# Minibinder edits against a Bacteroidales pyrophosphokinase

The target was 2-amino-4-hydroxy-6-hydroxymethyldihydropteridine pyrophosphokinase from Bacteroidales.

Target sequence: MYVYFSLGTNLGDKEHNLRLAVRKIEERVGKVISLSAFYTTAPWGFSSEHTFLNAAACVETLLPPLSVLHFTQEIEREMGRTHKSVGRVYSDRVIDIDLLLYGDQVLDTPELKLPHPLMHERRFVLEPLVEIAPDLVHPVLKKKMLELL

Starting binder: ESEEERFRRIWRRYRNSDDEDLRDLLQALRRLQRRLQEGRFSEREADRLIRNARRALRVYEELFRNSDNPDYREFLRLLRRMIRRLERMREEAQ

Co-folded model of the target and the binder:
């Protein structure tokens, strides 16, 4: 099954963080089929300390969707995420790994929503994803990733 | 009945099952069956595939631990056999 991730980091050695996360994903989730270039996103008043580095990855997995989620959460914790971002606008963590799509499955459970409910609204998700999968169809919106950008 | 014929019969019967966990397992088995039929992968690819298949086995064993459905046990046995075949192919390539 092909799964798609959004990866993001805004702390420390950002390129190293993304590459380490990808290596951990390959060790636990499945073969990395493709990885986008790394995209820089800056808030107002650009500064390298406040920038995000984002990427998209396609992975072929034998795991069911909830197990994929749990392994990515484990990776986030190992890399430096110590607590959930509950009641906070921003939390300190080395890596964010968002599960965007799991094949063409549509899930709407308290634990996991697929496709990711905000992916179509986020340029920092769509730009890297379009690079690796421009013709991939969103299973709910019925539009190609390129059309959502 | 060959392993391939048995898998095709199981696939046709269950690919549209309402049980998502079962469908996910059958997709994993289909992927592994295809890789076994191709018989071509590097040592590194074989190691990765075996590791990922063993991890998947543990996940599905846990998901089905309390299930009364005998089909899950049959599918898990098939997954175990596919992993052993991959391991033998890996050993023979050395």
């Amino acid at each position: 099954m092909y799964v798609y991730f959004s990866l993001g980091t805004n702390l420390g050695d950002k390129e190293h963080n993304l590459r380490l996360a990808v290596r951990k994903i390959e060790e636990r989730v499945g073969k990395v089929i493709s990885l986008s270039a790394f995209y820089t996103t800056a808030p107002w008043g650009f500064s390298s300390e406040h920038t995000f580095l984002n990427a998209a990855a396609c992975v072929e997995t034998l795991l069911p969707p909830l197990s994929v989620l749990h392994f990515t959460q484990e990776i986030e914790r190992e890399m430096g995420r110590t607590h959930k971002s509950v009641g906070r606008v921003y939390s300190d963590r080395v890596i964010d790994i968002d599960l965007l799509l799991y094949g063409d499955q549509v899930l709407d459970t308290p634990e996991l929503k697929l496709p990711h409910p905000l992916m179509h609204e986020r340029r920092f998700v769509l730009e890297p994803l379009v690079e690796i999968a421009p013709d991939l169809v969103h299973p709910v919106l019925k539009k190609k990733m390129l059309e959502l950008l | 009945e060959s392993e391939e014929e048995r898998f095709r019969r199981i696939w046709r019967r269950y690919r549209n099952s309402d049980d998502e966990d079962l469908r996910d397992l059958l997709q994993a088995l289909r992927r592994l069956q295809r890789r076994l039929q191709e018989g071509r992968f590097s040592e590194r690819e074989a190691d990765r595939l075996i590791r990922n298949a063993r991890r998947a086995l543990r996940v599905y064993e846990e998901l089905f631990r309390n299930s009364d459905n005998p089909d899950y046990r049959e599918f898990l046995r098939l997954l175990r056999r596919m992993i052993r075949r991959l391991e033998r192919m890996r050993e023979e390539a050395q």

All structures, and the effects of all sequence changes, were computed rather than measured.

## The faces of binder helices 2 and 3

The first design put methionine in place of binder Asp24, tryptophan in place of Ala28 and asparagine in place of Arg51, and was predicted to bind less well than the starting reference. It could not be placed reliably on the target. Asp24 had hydrogen-bonded to target Gln105, and Ala28 had rested on target Leu62, where tryptophan may not have fitted. Arg51 had been marginal.

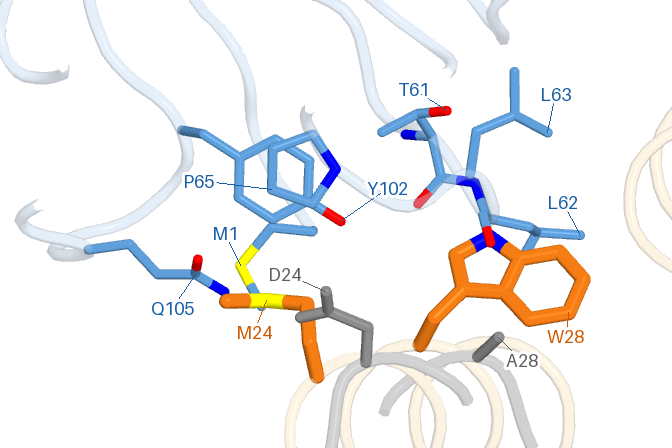
Met24 and Trp28, laid onto the earlier pose near target Leu62 and Gln105, with old side chains gray, new ones orange and target residues blue. The close-ups each come from a single predicted structure, whose polar contacts are dashed; a bond that most other predictions lack is treated as absent in the text.

With proline in place of both Arg31 and Arg55, and arginine in place of Ala53, the modelled binder seemed far weaker and had no dependable pose. Arg31 had formed a salt bridge with target Glu60, and Arg55 had hydrogen-bonded to the backbone of target Arg28. Proline can do neither and probably disrupted both helices.

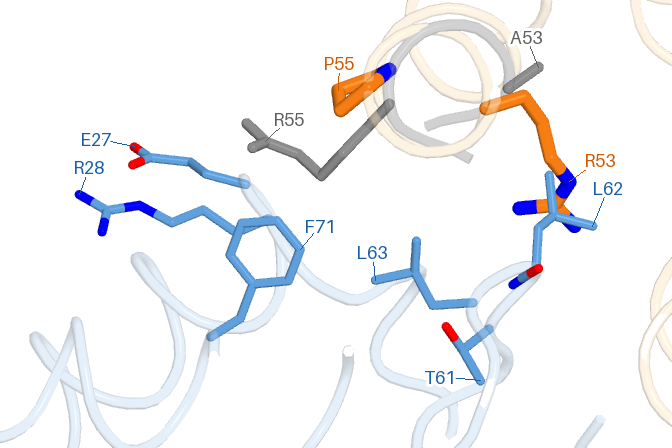
Pro55 and Arg53, laid onto the earlier pose near target Arg28, Leu62 and Phe71.

Leucine in place of Arg31, tyrosine in place of Arg51 and tryptophan in place of Arg55 appeared to compromise predicted binding severely. Arg55 had lain against target Arg28 and Phe71, but the new complex was too uncertain to show what tryptophan did there.

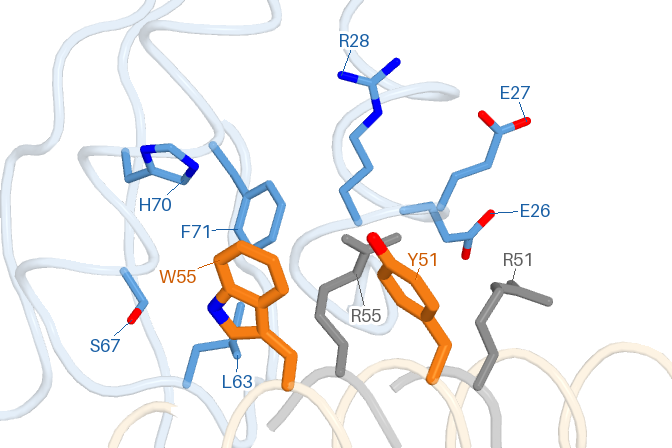
Trp55 and Tyr51 near target Glu27, Arg28 and Phe71.

Binding was next evaluated for leucine in place of Arg31, glutamine in place of Asn52 and tyrosine in place of Arg55, which together were predicted to help greatly. Leu31 kept the packing against target Glu60 and Leu62, while binder Arg34 took up a salt bridge to Glu60. Where Asn52 had only grazed the surface, the longer Gln52 hydrogen-bonded to the backbone of target Glu26 and Glu27. Tyr55 lay on target Leu63 and Phe71, a nonpolar patch plausibly suited to a ring. No edit could be credited alone, but Leu31 evidently had not been enough to cause the preceding loss. This design became the reference.

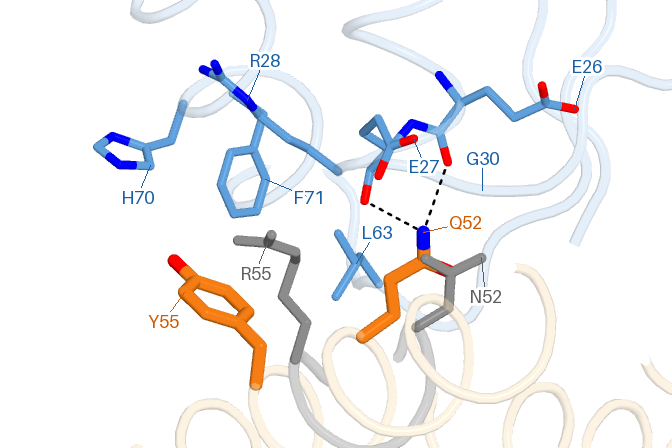
Gln52 and Tyr55 near target Glu26, Glu27, Leu63 and Phe71.

## The surface around target Glu60 to Pro64

The design with isoleucine in place of Ala28 seemed a far weaker binder when modelled, and its placement was uncertain. Alanine had sat directly against target Leu62. This single edit suggested little room for a larger side chain, consistent with the earlier tryptophan design.

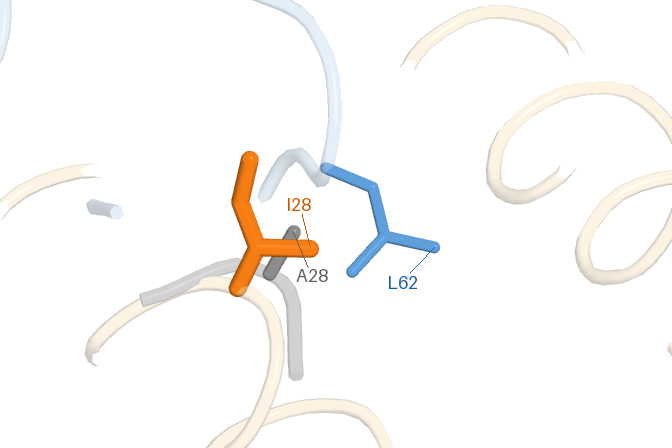
Ile28 beside target Leu62.

Lysine in place of both Leu32 and Arg35, with aspartate in place of Leu49, appeared to reduce predicted binding sharply and left no reliable pose. Leu32 had packed on target Leu62, Leu49 had brushed it, and Arg35 had paired with target Glu60. Two new charges beside a hydrophobic residue were a plausible cost.

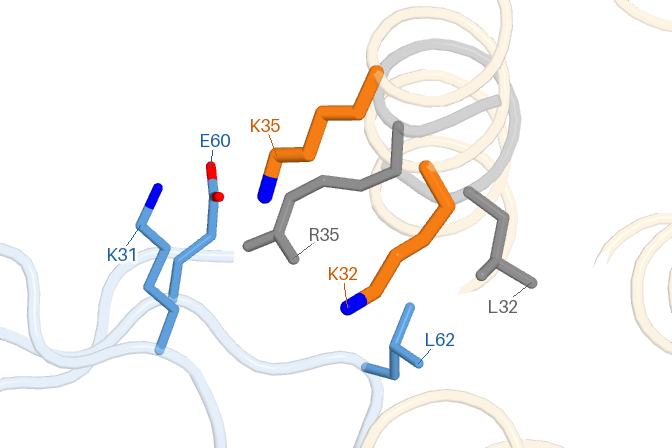
Lys35 and Lys32, laid onto the earlier pose near target Lys31, Glu60 and Leu62.

Phenylalanine in place of Leu31, glutamate in place of Tyr55 and isoleucine in place of Val59 were predicted to hurt binding greatly. The original residues had covered target Leu62, Phe71 and Pro64, respectively. Glutamate seemed ill suited to the nonpolar patch, although the unresolved pose left the cause open.

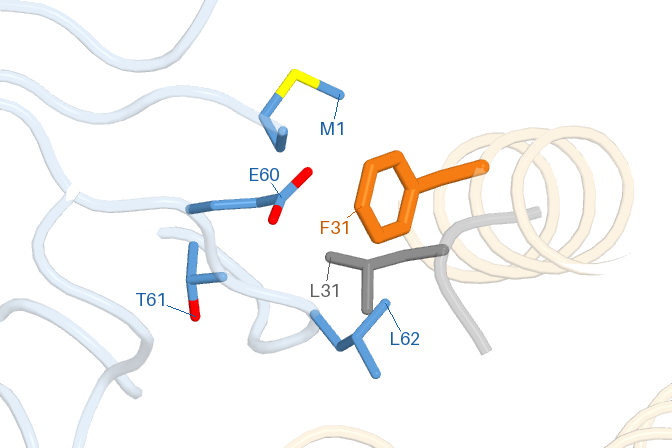
Phe31 near target Glu60, Thr61 and Leu62.

With threonine in place of Leu32, methionine in place of Tyr55 and isoleucine in place of Val59, the modelled binder again seemed far weaker. Met55 and Ile59 kept their predecessors' partners, but the shorter Thr32 scarcely reached target Leu62. Binder Gln52 also lost its hydrogen bond to target Glu27 and its packing on target Arg28, suggesting a looser fit beyond the edited sites.

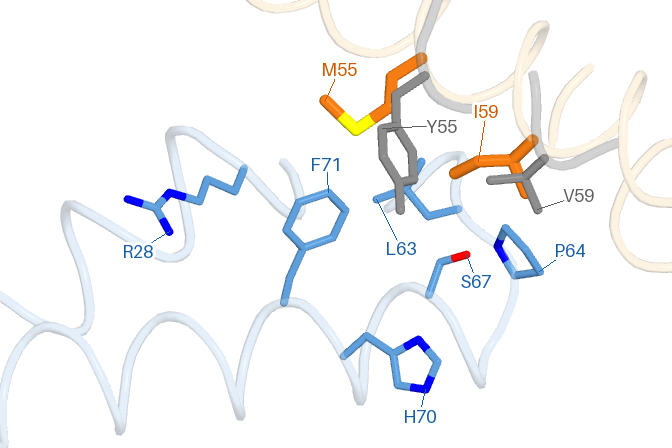
Met55 and Ile59 near target Leu63, Pro64 and Phe71.

Lysine in place of Leu31 appeared to compromise predicted binding severely, with no convincing placement. Leucine had packed on target Glu60 and Leu62, so a nearby acid did not guarantee a benefit from positive charge. Arginine had been accommodated here in the starting design, and the contacts did not explain the difference.

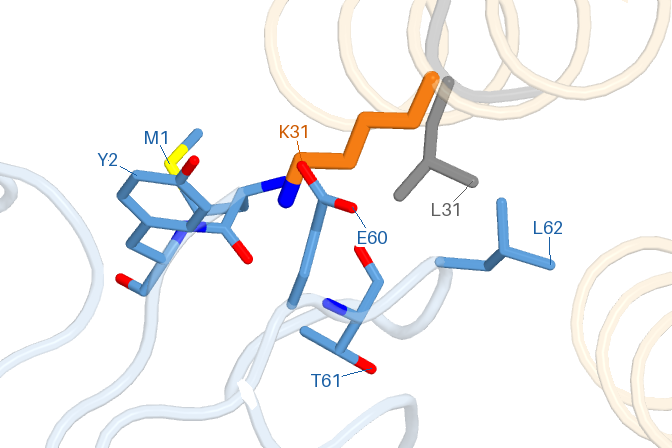
Lys31, laid onto the earlier pose near target Glu60 and Leu62.

## The interface edges and the flanks of target Leu62

Binding was evaluated for phenylalanine in place of Arg48, which was predicted to hurt it greatly. Arginine had packed on target Glu26 and Glu27 and formed a salt bridge with the latter. The pose became uncertain, probably because an uncharged ring could not complement this acidic edge.

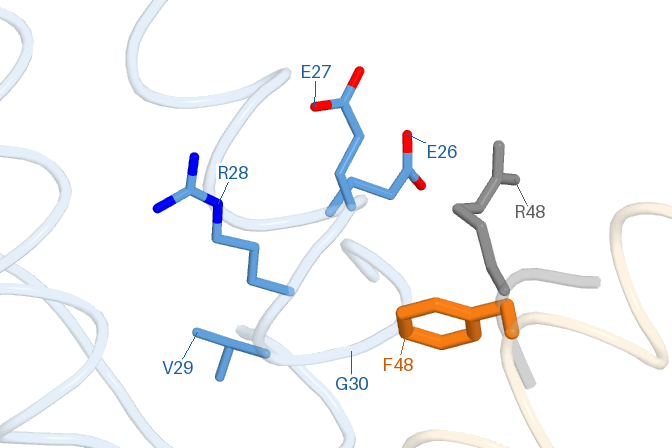
Phe48 near target Glu26 and Glu27.

The design with valine in place of Asp24, isoleucine in place of Leu49 and asparagine in place of Gln52 seemed a weaker binder when modelled. Val24 traded a hydrogen bond to target Gln105 for packing on Tyr102 and Gln105, and Ile49 remained marginal. Asn52 bonded to the backbone of target Arg28 and Val29 instead of Glu26 and Glu27. New contacts elsewhere, including a hydrogen bond from binder Glu20 to target Gln105, did not compensate.

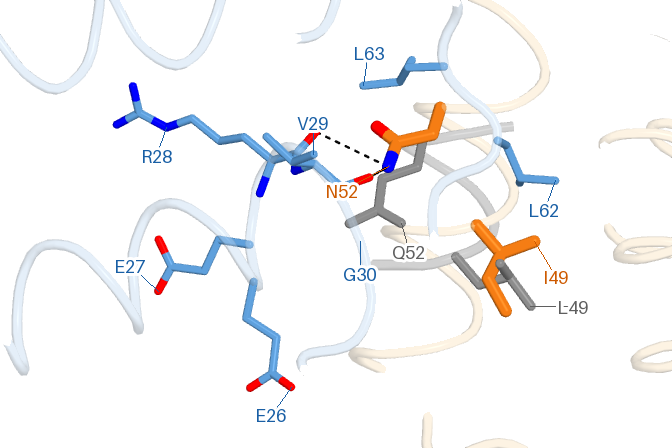
Asn52 and Ile49 near target Arg28, Val29 and Leu62.

Isoleucine in place of Glu20, with tyrosine in place of both Leu31 and Arg44, appeared to lower predicted binding sharply. Tyr31 packed on target Glu60 and Leu62 as leucine had, and the other two new residues hardly met the target. The contacts offered no clear explanation.

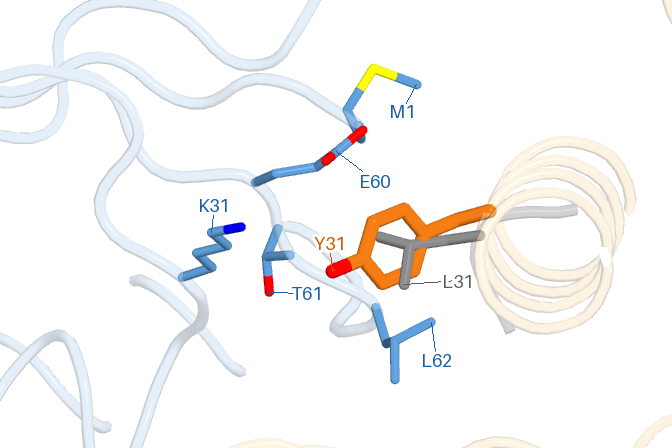
Tyr31 near target Glu60, Thr61 and Leu62.

Histidine in place of Leu31, with tyrosine in place of both Arg34 and Arg51, was predicted to hurt binding greatly and gave no trustworthy pose. The arginines had formed salt bridges with target Glu60 and Glu27, respectively. Losing both may have mattered, as may a further ring at position 31.

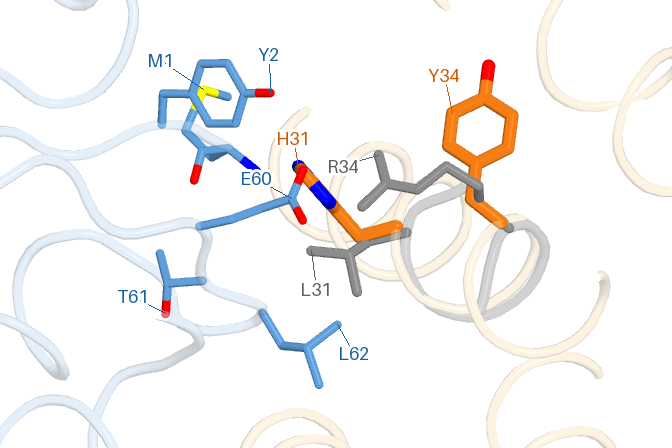
His31 and Tyr34, laid onto the earlier pose near target Glu60 and Leu62.

With alanine in place of Leu49, the modelled binder seemed far weaker and could not be positioned reliably. Leu49 had made only glancing contact with target Leu62, too little to explain the loss. Its bulk may instead have supported the binder's own helices.

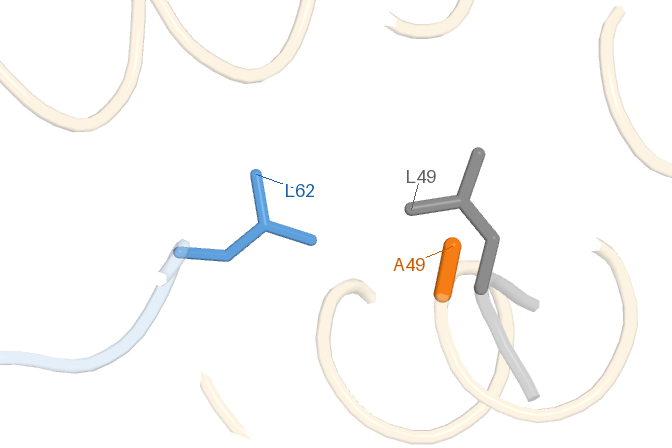
Ala49, laid onto the earlier pose near target Leu62.

## The target loops at Leu62 to Pro64 and Gln105

Tryptophan in place of Asp24 appeared to boost predicted binding. Like aspartate, it hydrogen-bonded to target Gln105, but it also packed on target Pro64, Pro65 and Leu107. Binder Tyr60 regained a hydrogen bond to the backbone of target Leu62. The indole ring probably suited this site by combining a broad nonpolar face with a hydrogen-bond donor, which the methionine and valine side chains tried earlier lacked. This design became the reference.

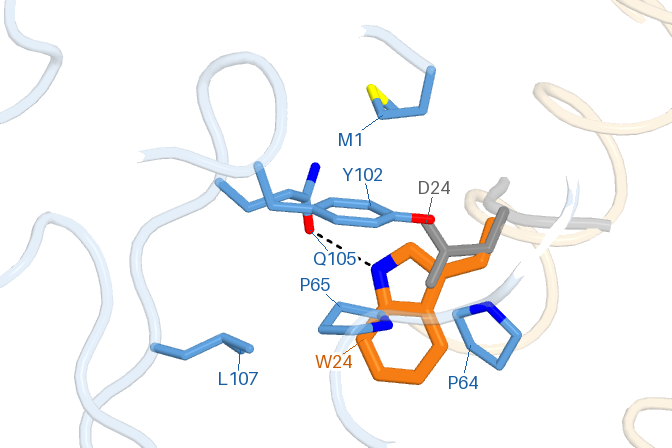
Trp24 near target Pro64, Pro65, Gln105 and Leu107.

Binding was evaluated for alanine in place of Leu31, which was predicted neither to help nor to hurt. Alanine still touched target Glu60 but gave up Thr61 and Leu62, suggesting that this packing was dispensable in this design. The reference kept leucine.

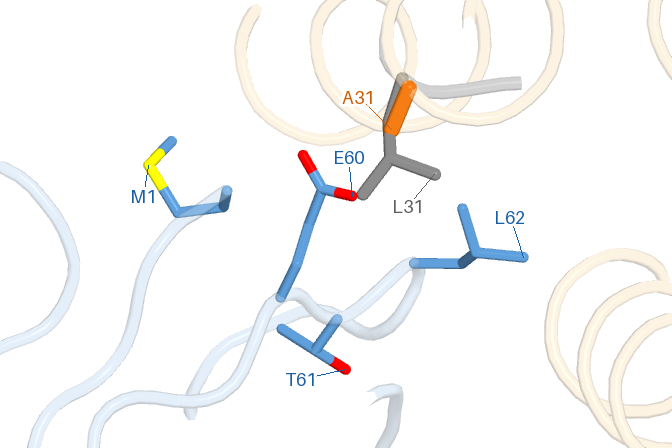
Ala31 near target Glu60, Thr61 and Leu62.

The design with isoleucine in place of Leu31 and alanine in place of both Arg58 and Val59 seemed a stronger binder when modelled. Ile31 retained target Glu60 and Leu62, Ala59 still met target Pro64, and position 58 remained without a steady partner. Binder Trp24, Gln52 and Tyr55 gained packing on target Tyr102, Gly30 and Arg28, respectively, although Gln52 lost its bond to Glu27 and Tyr55 left Leu63. A smaller residue at position 59 may have let the helix reseat, but no edit was isolated. All three were carried forward.

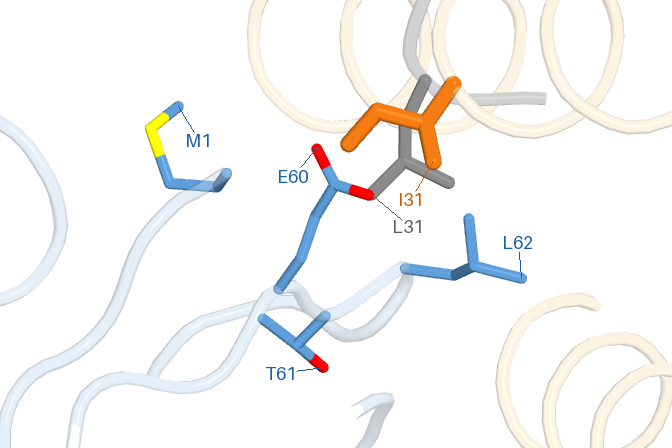
Ile31 near target Glu60, Thr61 and Leu62.

Serine in place of Arg51, leucine in place of Ala59 and glutamate in place of Tyr60 appeared to compromise predicted binding severely, leaving the pose uncertain. Arg51 had been peripheral in this reference, whereas Ala59 and Tyr60 had both packed on target Pro64, and Tyr60 had bonded to the backbone of target Leu62. Crowding by leucine and loss of the ring were both plausible causes.

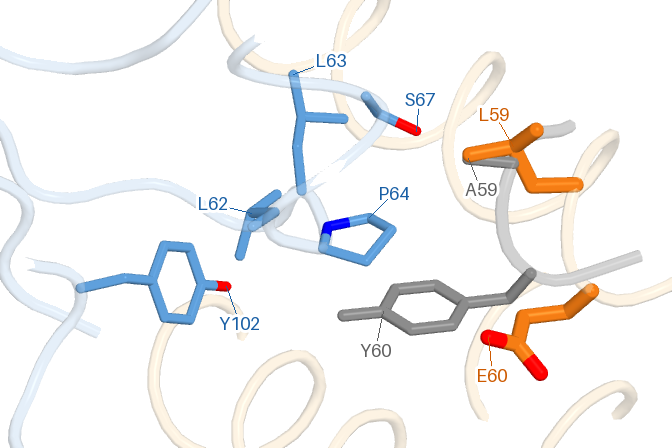
Leu59 and Glu60 of the binder near target Leu62 and Pro64.

## The whole interface

The best design carried Trp24, Ile31, Gln52, Tyr55, Ala58 and Ala59. It had a confidently modelled interface and was predicted to bind far better than the starting binder.

Final binder: ESEEERFRRIWRRYRNSDDEDLRWLLQALRILQRRLQEGRFSEREADRLIRQARYALAAYEELFRNSDNPDYREFLRLLRRMIRRLERMREEAQ

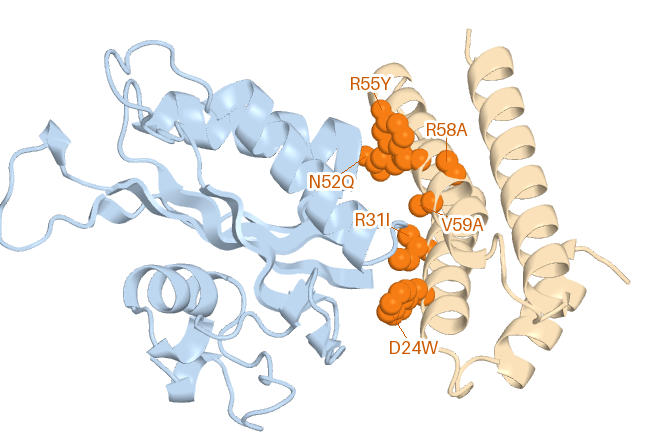
The final complex, with the target pale blue, the binder pale orange and side chains that differ from the start as orange spheres.

The predictions favored a close fit over target Leu62 and Pro64, made by binder Ala28, Ala56, Ala59 and Tyr60, with tryptophan at position 24 extending it toward target Gln105 and Leu107. Position 31 accepted aliphatic side chains, from alanine to leucine and isoleucine. Tyrosine at 55 against target Phe71 and glutamine at 52 against the backbone of target Glu26 were favored, though only as part of a combined change. Binder arginines at 34, 35 and 48 complemented the target's acidic edges, and leucines at 32 and 49 appeared worth keeping.

Single edits argued against isoleucine at 28, lysine at 31, phenylalanine at 48 and alanine at 49. Combined edits argued less firmly against helix prolines, rings at 31, new charges at 32, 49, 55 or 60, and anything larger than valine at 59.